Q: How can an antibody grip a largely helical surface where greasy side chains lie among charged ones, covering the first without stranding the second? The target is a type II toxin-antitoxin system RelE/ParE family toxin from Methylobacterium.

Target sequence: MRLRYTPEAADELERILNGISETSPSGGRRVLARIQAATDRLLDQPRSGPPTDLRPMRRTLARPYLIFYTLTEDEVVVVGIRHGARDPATMPDAPSDAP

Starting antibody Fv: VH: EVQLVQSGAEVKKPGASVKVSCKASGYTFTSYAMYWVRQAPGQGLEWIGEIGPKSGVTNFNEKFKSRATLTVDTSTSTAYLELSSLRSEDTAVYYCARGFFRSYWGQGTLVTVSS VL: DIQMTQSPSSLSASVGDRVTITCKASQNIIKFLAWFQQKPGKAPKGLIRSLGMPESGVPSRFSGSGSGTDFTLTISSLQPEDFATYYCQQNLAVPLTFGQGTKVEIK

The predicted pose of the binder on its target:
């Protein structure tokens, strides 16, 4: 299994890390570490994240963030990253559809 | 467009100080950390330190911590590196770089330290 | 400090060749490794961000791989504009350290 980020998910990750680093550059590195650990677990257990309400899209937790992803035959594709303070019940159908 | 424009080349004697400026434009200055890196002639890259511009929080390479000061002036969107007690081995091009991934770099400032 | 060791220090290759540059960390850095390109007289330019994400506008012939201590930058089909020095950098722990660089020359 390979890991890939969509352009939109990469942009979201960059915004998150820069937003933290404006006050704590070391905090940005710690958040990236949590995201990397969560995505490494997905490469071992691709179906471990529960499905969302629509599509084959799944989610997993990298506290305090939610990682949204889909599966292909040979890839885990990260399609969005959101702060977990947003209500999971109101999550968009796809991360690119939400601000 | 994002631009980082650094101050001009400097020639200094051993024991002096230098202050290099990095003026940012094309983005919200306080939303991105600033990183400082140097490169001695014919050598590789060396990280000096970083500053979170909103908080003023800094982290340094211990090699420079006693001699380096990082500051920002948010009113002019400018970051500064000051390096004191200069030695000949401090001769290098000094760069600022913006963002967690250091995606944008200034053009560099040559500082020459000679007797 | 985490030391980053690149190999080779320099190489010569022909246009169209597949070029591989390796970077070894002195301790586990997970995937916190980035690659930069520097042409003579110019500032460094980002190529591959941590997690293997290419920077915007980087040609698809550039790819990064590896995890833990052993990392590779691959140029799948070398082009004349790829003549440069390449640096890896770890972004896990302060001080943020670079490899010593790999100079790529076109035959």
């Amino acid at each position: 299994m390979r890991l890939r980020y969509t352009p939109e998910a990469a942009d979201e990750l960059e915004r998150i890390l820069n937003g933290i680093s404006e006050t704590s550059p070391s905090g940005g590195r710690r958040v990236l570490a949590r995201i990397q650990a969560a995505t490494d677990r997905l490469l071992d257990q691709p179906r471990s994240g529960p499905p969302t309400d629509l599509r084959p899209m799944r989610r997993t937790l990298a506290r305090p963030y939610l990682i949204f992803y889909t599966l292909t035959e040979d890839e885990v594709v990260v399609v969005g990253i959101r702060h977990g303070a947003r209500d999971p019940a109101t999550m968009p159908d796809a991360p690119s559809d939400a601000p | 467009e994002v631009q980082l424009v650094q101050s001009g080349a400097e020639v200094k004697k051993p024991g002096a100080s230098v202050k290099v400026s990095c003026k940012a434009s094309g983005y919200t200055f306080t939303s991105y950390a600033m990183y400082w890196v140097r490169q001695a002639p014919g050598q590789g890259l060396e990280w000096i330190g970083e500053i979170g511009p909103k908080s003023g929080v800094t982290n340094f390479n211990e090699k420079f911590k006693s001699r380096a000061t990082l500051t920002v002036d948010t009113s002019t969107s400018t970051a500064y590196l000051e390096l004191s007690s200069l030695r000949s081995e401090d001769t290098a091009v000094y760069y600022c770089a913006r963002g967690f991934f250091r995606s944008y770099w200034g053009q560099g400032t040559l500082v020459t330290v000679s007797s | 400090d985490i030391q980053m060791t690149q190999s080779p220090s320099s190489l010569s290759a022909s246009v169209g060749d597949r070029v591989t540059i390796t970077c070894k960390a002195s301790q586990n850095i997970i995937k916190f490794l980035a690659w930069f390109q520097q042409k003579p007289g110019k500032a460094p330019k980002g190529l591959i961000r941590s997690l293997g994400m290419p920077e915007s506008g980087v040609p698809s012939r550039f790819s990064g791989s590896g995890s833990g201590t052993d990392f590779t930058l691959t140029i799948s089909s070398l082009q004349p504009e790829d003549f440069a020095t390449y640096y890896c950098q770890q972004n896990l722990a302060v001080p943020l350290t670079f490899g010593q660089g790999t100079k790529v020359e076109i035959k």

A: It needs to match both shape and charge. The structures and outcomes here all come from prediction, with no binding measured. Numbering runs sequentially along each chain, and each variant is compared with the parent sequence, meaning the best design so far.

Q: Does light-chain R49G reduce predicted affinity for the target?

A: Yes, sharply. Light-chain R49, a framework residue, forms a salt bridge with target E14. Glycine removes that charge and loosens the backbone, either of which may explain why no reliable complex emerges.

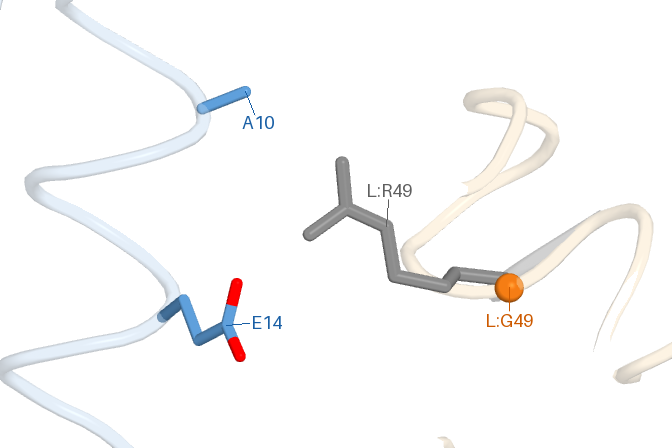
Light-chain R49G near target A10 and E14, with the old side chain gray, the new one orange and target residues blue. Dashes in these pictures mark polar contacts in a single prediction; the text counts only contacts that most of the models share.

Q: With light-chain N91Q, is the binder expected to become less sticky?

A: Yes, less sticky. Either amide at this CDR-L3 position only grazes target R29, but contacts shift elsewhere. The light-chain L92 backbone gains a hydrogen bond to R29, while heavy-chain A33 leaves target S21. Heavy-chain K54 loses its backbone hydrogen bond to target E22, and heavy-chain S55 switches from the target's T23 backbone to E22's. The longer side chain may nudge the whole fit.

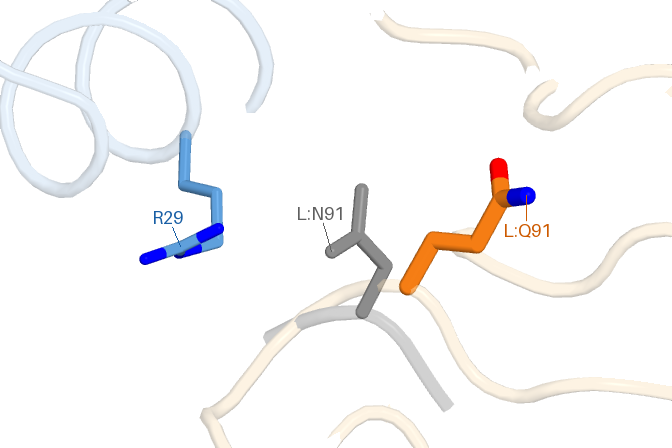
Light-chain N91Q beside target R29.

Q: Does heavy-chain S31F improve complementarity at the modelled interface?

A: No, predicted binding worsens greatly. This CDR-H1 serine just brushes target N18 and E22, and phenylalanine leaves the docking uncertain. A rigid, greasy ring may suit that polar edge poorly.

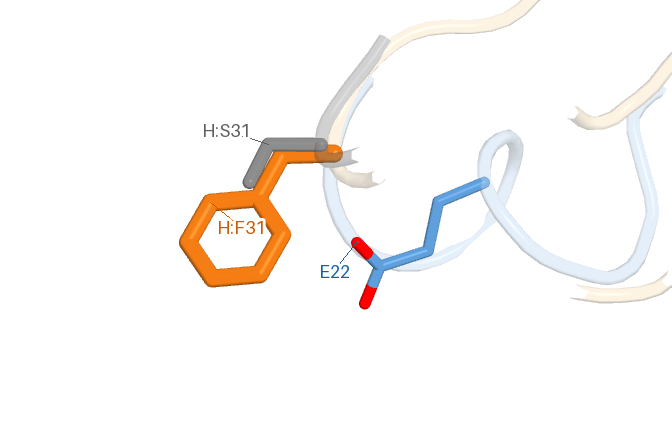
Heavy-chain S31F beside target E22.

Q: Is heavy-chain S55T with light-chain F32R predicted to improve on the parent sequence?

A: No, it is a large step backward. In CDR-H2, S55 hydrogen-bonds to the target's T23 backbone, while F32 in CDR-L1 rests against target L32, A33 and Q36. The variant has no dependable placement. Charge on that mostly nonpolar patch could be responsible, as could threonine's added branch.

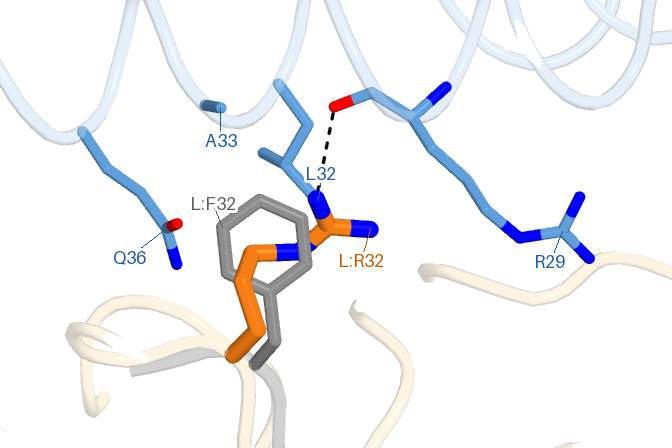
Light-chain F32R with target R29, L32, A33 and Q36.

Q: Does light-chain L51I lower the computed affinity?

A: Yes, greatly. This CDR-L2 leucine lies against target Y5 and L32, and with isoleucine no convincing complex forms. Branching closer to the backbone may fit poorly among the present neighbours, though the contacts do not settle it.

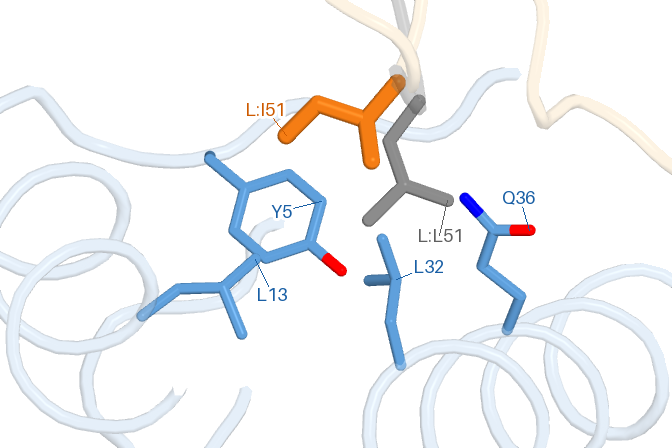
Light-chain L51I with target Y5, L13, L32 and Q36.

Q: With heavy-chain F100Y and light-chain F32Y, does predicted stickiness fall?

A: Yes, steeply. Heavy-chain F100 in CDR-H3 nestles among target L17, G28, R29 and L32, and its backbone hydrogen-bonds to target N18. Light-chain F32 covers the adjoining patch. Each ring gains a hydroxyl that may be costly to bury, but the unresolved docking cannot show which matters.

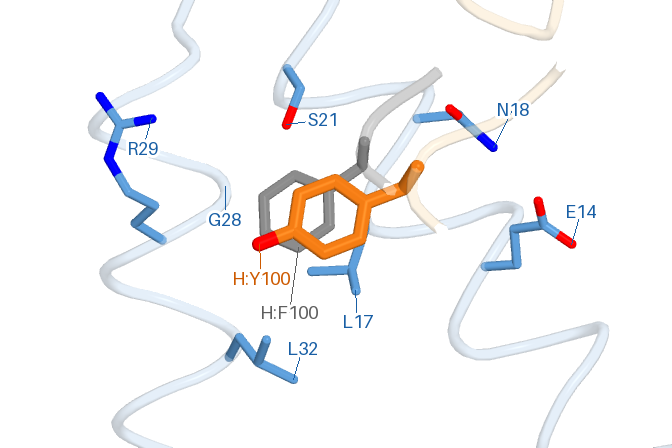
Heavy-chain F100Y among target L17, N18, G28, R29 and L32.

Q: Do heavy-chain K54N and light-chain N91K give a better modelled fit?

A: No, predicted binding is far worse. K54 in CDR-H2 lies along target E22 and T23, holding E22 by a salt bridge and a backbone hydrogen bond. Asparagine cannot keep the bridge, and the new light-chain lysine could repel target R29. Either might explain the lack of a credible complex.

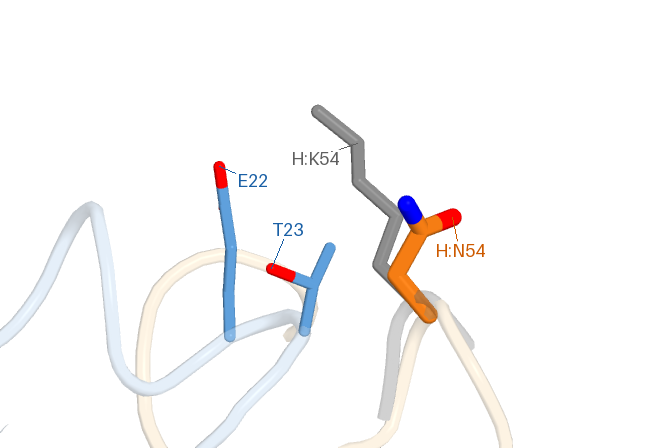
Heavy-chain K54N beside target E22 and T23.

Q: Is heavy-chain Y35L expected to beat the parent sequence?

A: No, it falls far behind. This CDR-H1 tyrosine makes only glancing contact with target S21 and P25, so its contacts hardly explain why the docking becomes unreliable. The ring may support the surrounding loops.

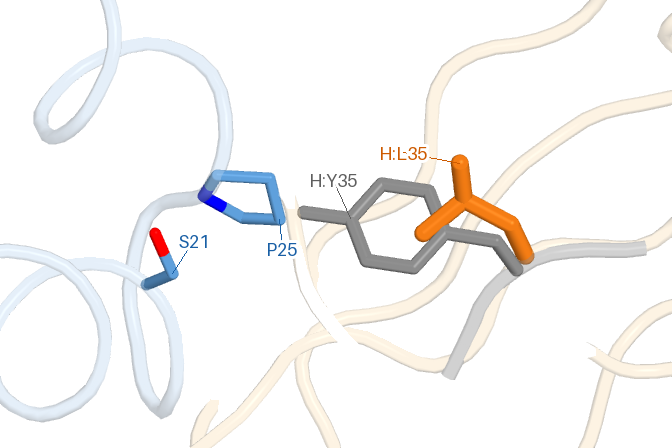
Heavy-chain Y35L near target S21 and P25.

Q: Does heavy-chain S103K reduce predicted affinity?

A: No, it raises it greatly, and this variant becomes the parent sequence. The CDR-H3 serine only skims target E14, and the lysine has no lasting target contact, so no direct bond explains the gain. Positive charge near E14 may help from a distance, or lysine may steady the loop.

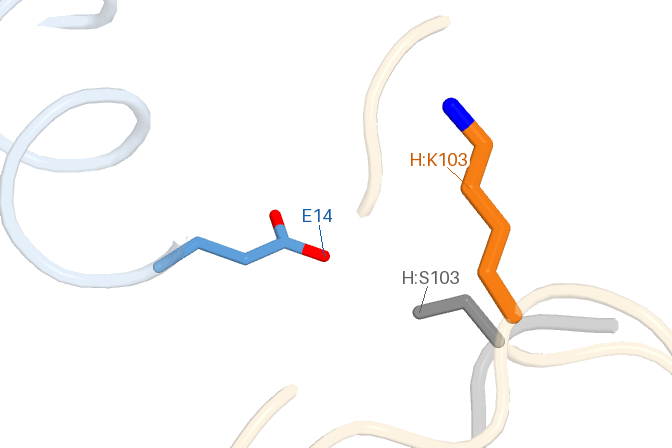
Heavy-chain S103K near target E14.

Q: With heavy-chain E50L and light-chain L96Y, does the modelled binder become less sticky?

A: Yes, much less. E50 in CDR-H2 touches target P25 and forms a salt bridge with target R29, which L96 in CDR-L3 also leans against. No stable placement emerges. Leucine takes away the arginine's charge partner and tyrosine may crowd it, but their effects cannot be separated.

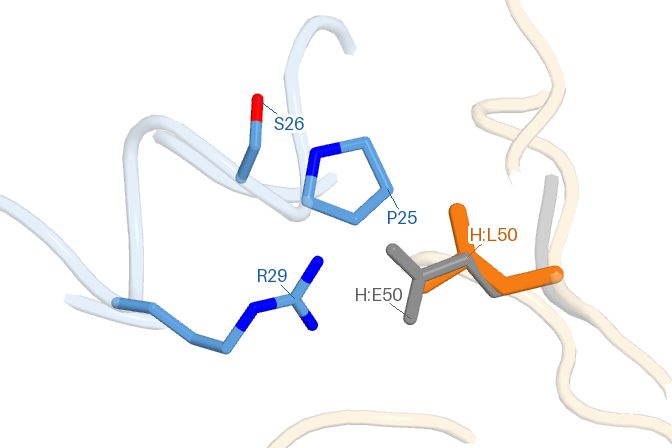
Heavy-chain E50L with target P25, S26 and R29.

Q: Do heavy-chain F100L and light-chain N91Q improve computed complementarity?

A: No, predicted binding worsens greatly, and the docking is uncertain. Leucine stays greasy but probably covers less of the surface between target L17 and L32 than the flat ring does. N91Q is already unfavorable alone in the starting design, so F100L cannot take all the blame.

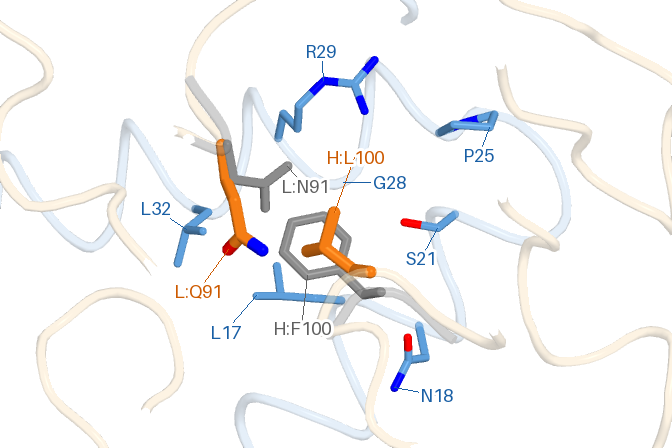
Heavy-chain F100L and light-chain N91Q with target L17, G28, R29 and L32.

Q: Is heavy-chain F100R a predicted improvement on the parent sequence?

A: No, it is a major setback, with no trustworthy complex. This isolates the position. Arginine brings positive charge between the target's leucines and next to its R29, plausibly adding repulsion while giving up the ring's close fit.

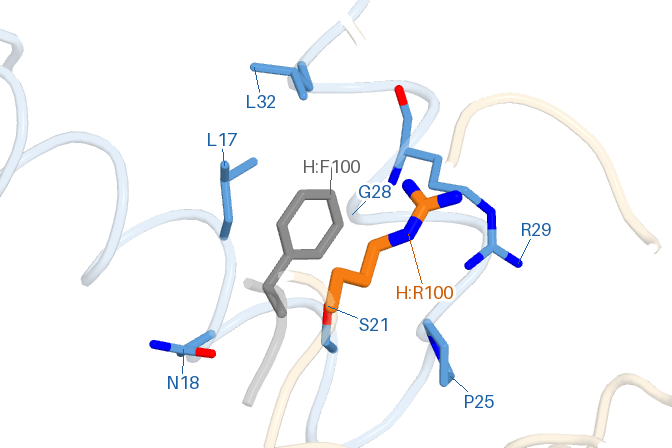
Heavy-chain F100R among target L17, G28, R29 and L32.

Q: Do light-chain L51R and N91G reduce the expected affinity?

A: Yes, they reduce it. In the parent sequence, light-chain L51 sits against target Y5, L32 and Q36, whereas arginine only brushes target L3, Y5 and L43. Glycine, like asparagine, scarcely meets target R29. Lost nonpolar contact is a plausible cause, though glycine may also loosen CDR-L3.

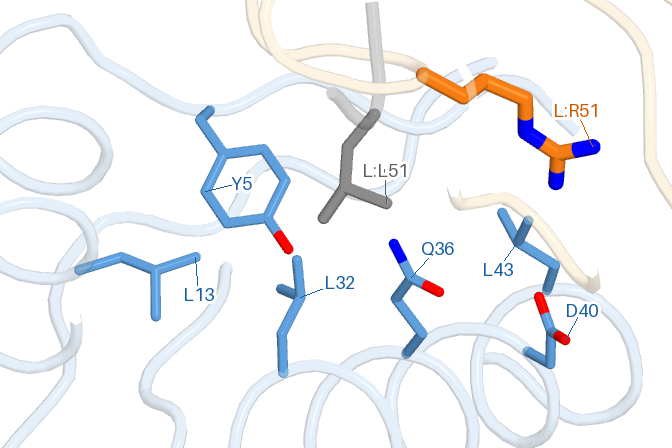
Light-chain L51R with target Y5, L32, Q36 and L43.

Q: With heavy-chain S31D and F100R, is the binder predicted to lose stickiness?

A: Yes, a great deal, and its placement is unresolved. F100R alone does the same, so this shows only that aspartate, which could repel target E22, fails to rescue it.

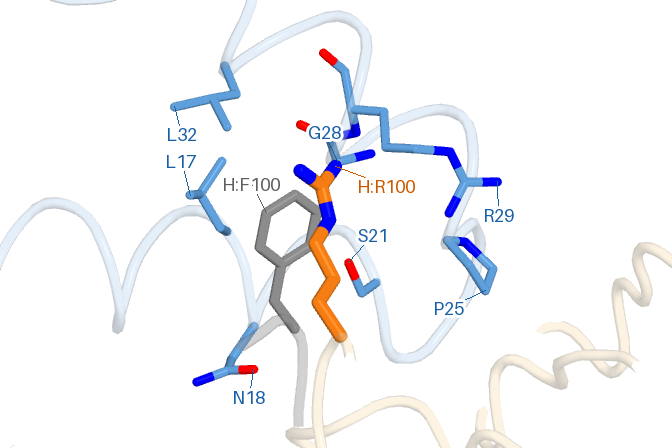
Heavy-chain F100R among target L17, N18, R29 and L32.

Q: Do heavy-chain F100T and light-chain L96W make the modelled interface more complementary?

A: No, predicted binding is much worse, without a convincing complex. Threonine is probably too small to span target L17 and L32 as phenylalanine does, while tryptophan adds bulk where light-chain L96 meets target R29. Either could be damaging.

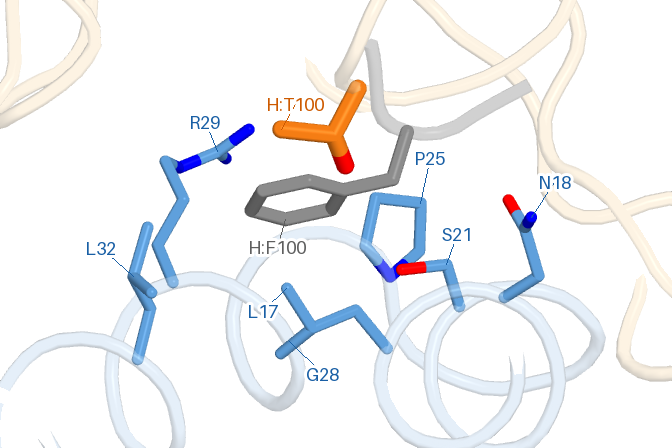
Heavy-chain F100T among target L17, G28, R29 and L32.

Q: Is light-chain F32L with L51I predicted to improve on the parent sequence?

A: Yes, it is an improvement, and it becomes the parent sequence. The new leucine keeps the ring's contacts with target L32, A33 and Q36. I51 gives up its predecessor's side-chain packing but hydrogen-bonds to target Q36 through its backbone. Light-chain I30 now reaches target A33 and A37, and light-chain K31 reaches target L3.

A smaller residue at position 32 may let these loops settle closer. Still, F32L never appears alone, and the earlier unfavorable L51I variant also lacks heavy-chain K103, so the credit stays with the pair in this setting.

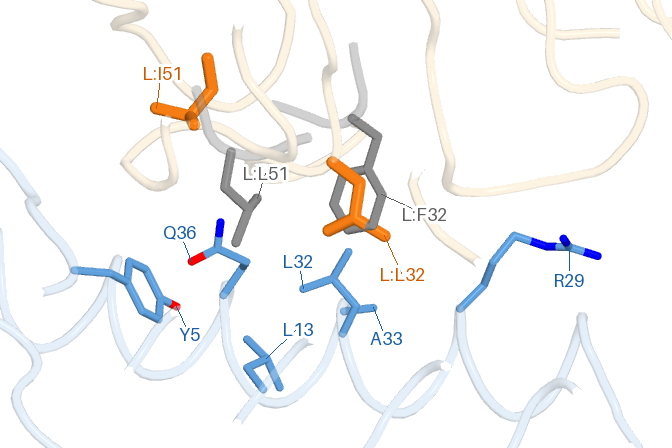
Light-chain F32L and L51I with target Y5, L32, A33 and Q36.

Q: Do light-chain R49H and G52W lower predicted affinity?

A: Yes, they lower it. In the parent sequence, R49 forms salt bridges with target D11 and E14, and G52 in CDR-L2 makes a backbone-to-backbone hydrogen bond with target Y5. Neither replacement holds a steady contact. Histidine is shorter and mostly neutral, and tryptophan may obstruct the backbone's approach.

Heavy-chain K103 picks up a salt bridge to E14, and the light-chain K31 and L32 backbones bond to target Q36, evidently without compensating. Meanwhile, K31 leaves target L3 and D40, and heavy-chain F101 leaves target L32.

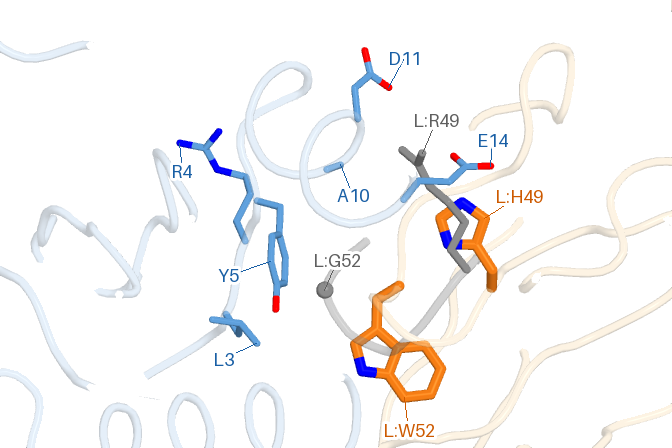
Light-chain R49H and G52W with target Y5, A10, D11 and E14.

Q: With heavy-chain S31Q and light-chain I30K, is the binder expected to be less sticky?

A: Yes, less sticky. Glutamine, like serine, only grazes target N18 and E22. I30 in CDR-L1 covers target A33, Q36 and A37, while lysine merely skims A33 and Q36. Light-chain K31 also loses its packing on target L3 and D40, and light-chain I51 its hydrogen bond to Q36. The alanines probably prefer a nonpolar partner, although neither change is isolated.

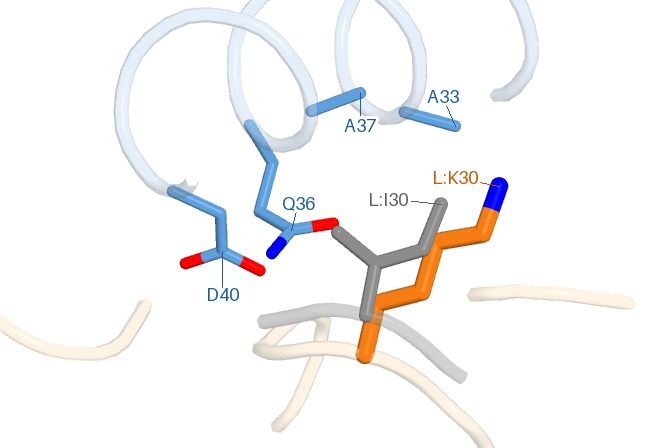
Light-chain I30K with target A33, Q36, A37 and D40.

Q: Which design comes out best overall?

A: The one carrying heavy-chain S103K with light-chain F32L and L51I. It is predicted to bind far better than the start, with a confidently modelled interface.

Final sequence: VH: EVQLVQSGAEVKKPGASVKVSCKASGYTFTSYAMYWVRQAPGQGLEWIGEIGPKSGVTNFNEKFKSRATLTVDTSTSTAYLELSSLRSEDTAVYYCARGFFRKYWGQGTLVTVSS VL: DIQMTQSPSSLSASVGDRVTITCKASQNIIKLLAWFQQKPGKAPKGLIRSIGMPESGVPSRFSGSGSGTDFTLTISSLQPEDFATYYCQQNLAVPLTFGQGTKVEIK

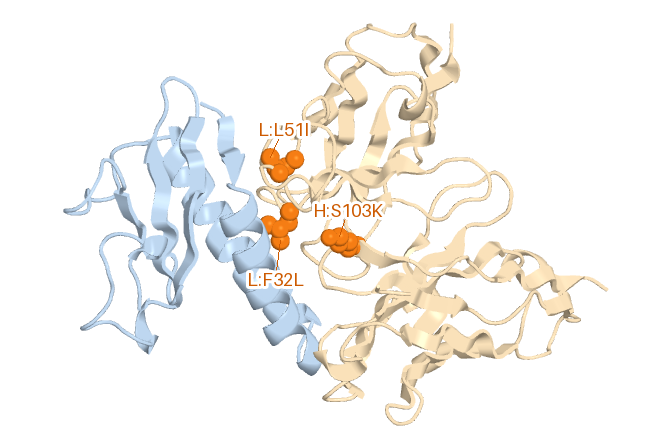
The final complex, with the target pale blue, the binder pale orange and side chains that differ from the start as orange spheres.

Q: What does this target want from a binder?

A: The predictions favor a nonpolar center ringed by matched charges. Heavy-chain F100 and F101 cover target L17 and L32. Light-chain I30 and L32 cover the helix around target A33 and Q36, and light-chain M53 meets target Y5, A10 and L13. Light-chain I51 is favored alongside leucine at position 32, with a small G52 whose backbone bonds to target Y5.

Around that center, light-chain R49 pairs with target D11 and E14, light-chain K31 with target D40, heavy-chain K54 with target E22, and heavy-chain E50 with target R29. Lysine is favored at heavy-chain 103 even without a steady contact.

The predictions argue against removing those charge partners, replacing heavy-chain F100, or putting charge on the nonpolar patches, though much of that evidence comes from paired changes. Light contact is no guarantee of freedom either: heavy-chain S31 and Y35 and light-chain N91 hardly touch the target, yet a single change at each lowers predicted binding.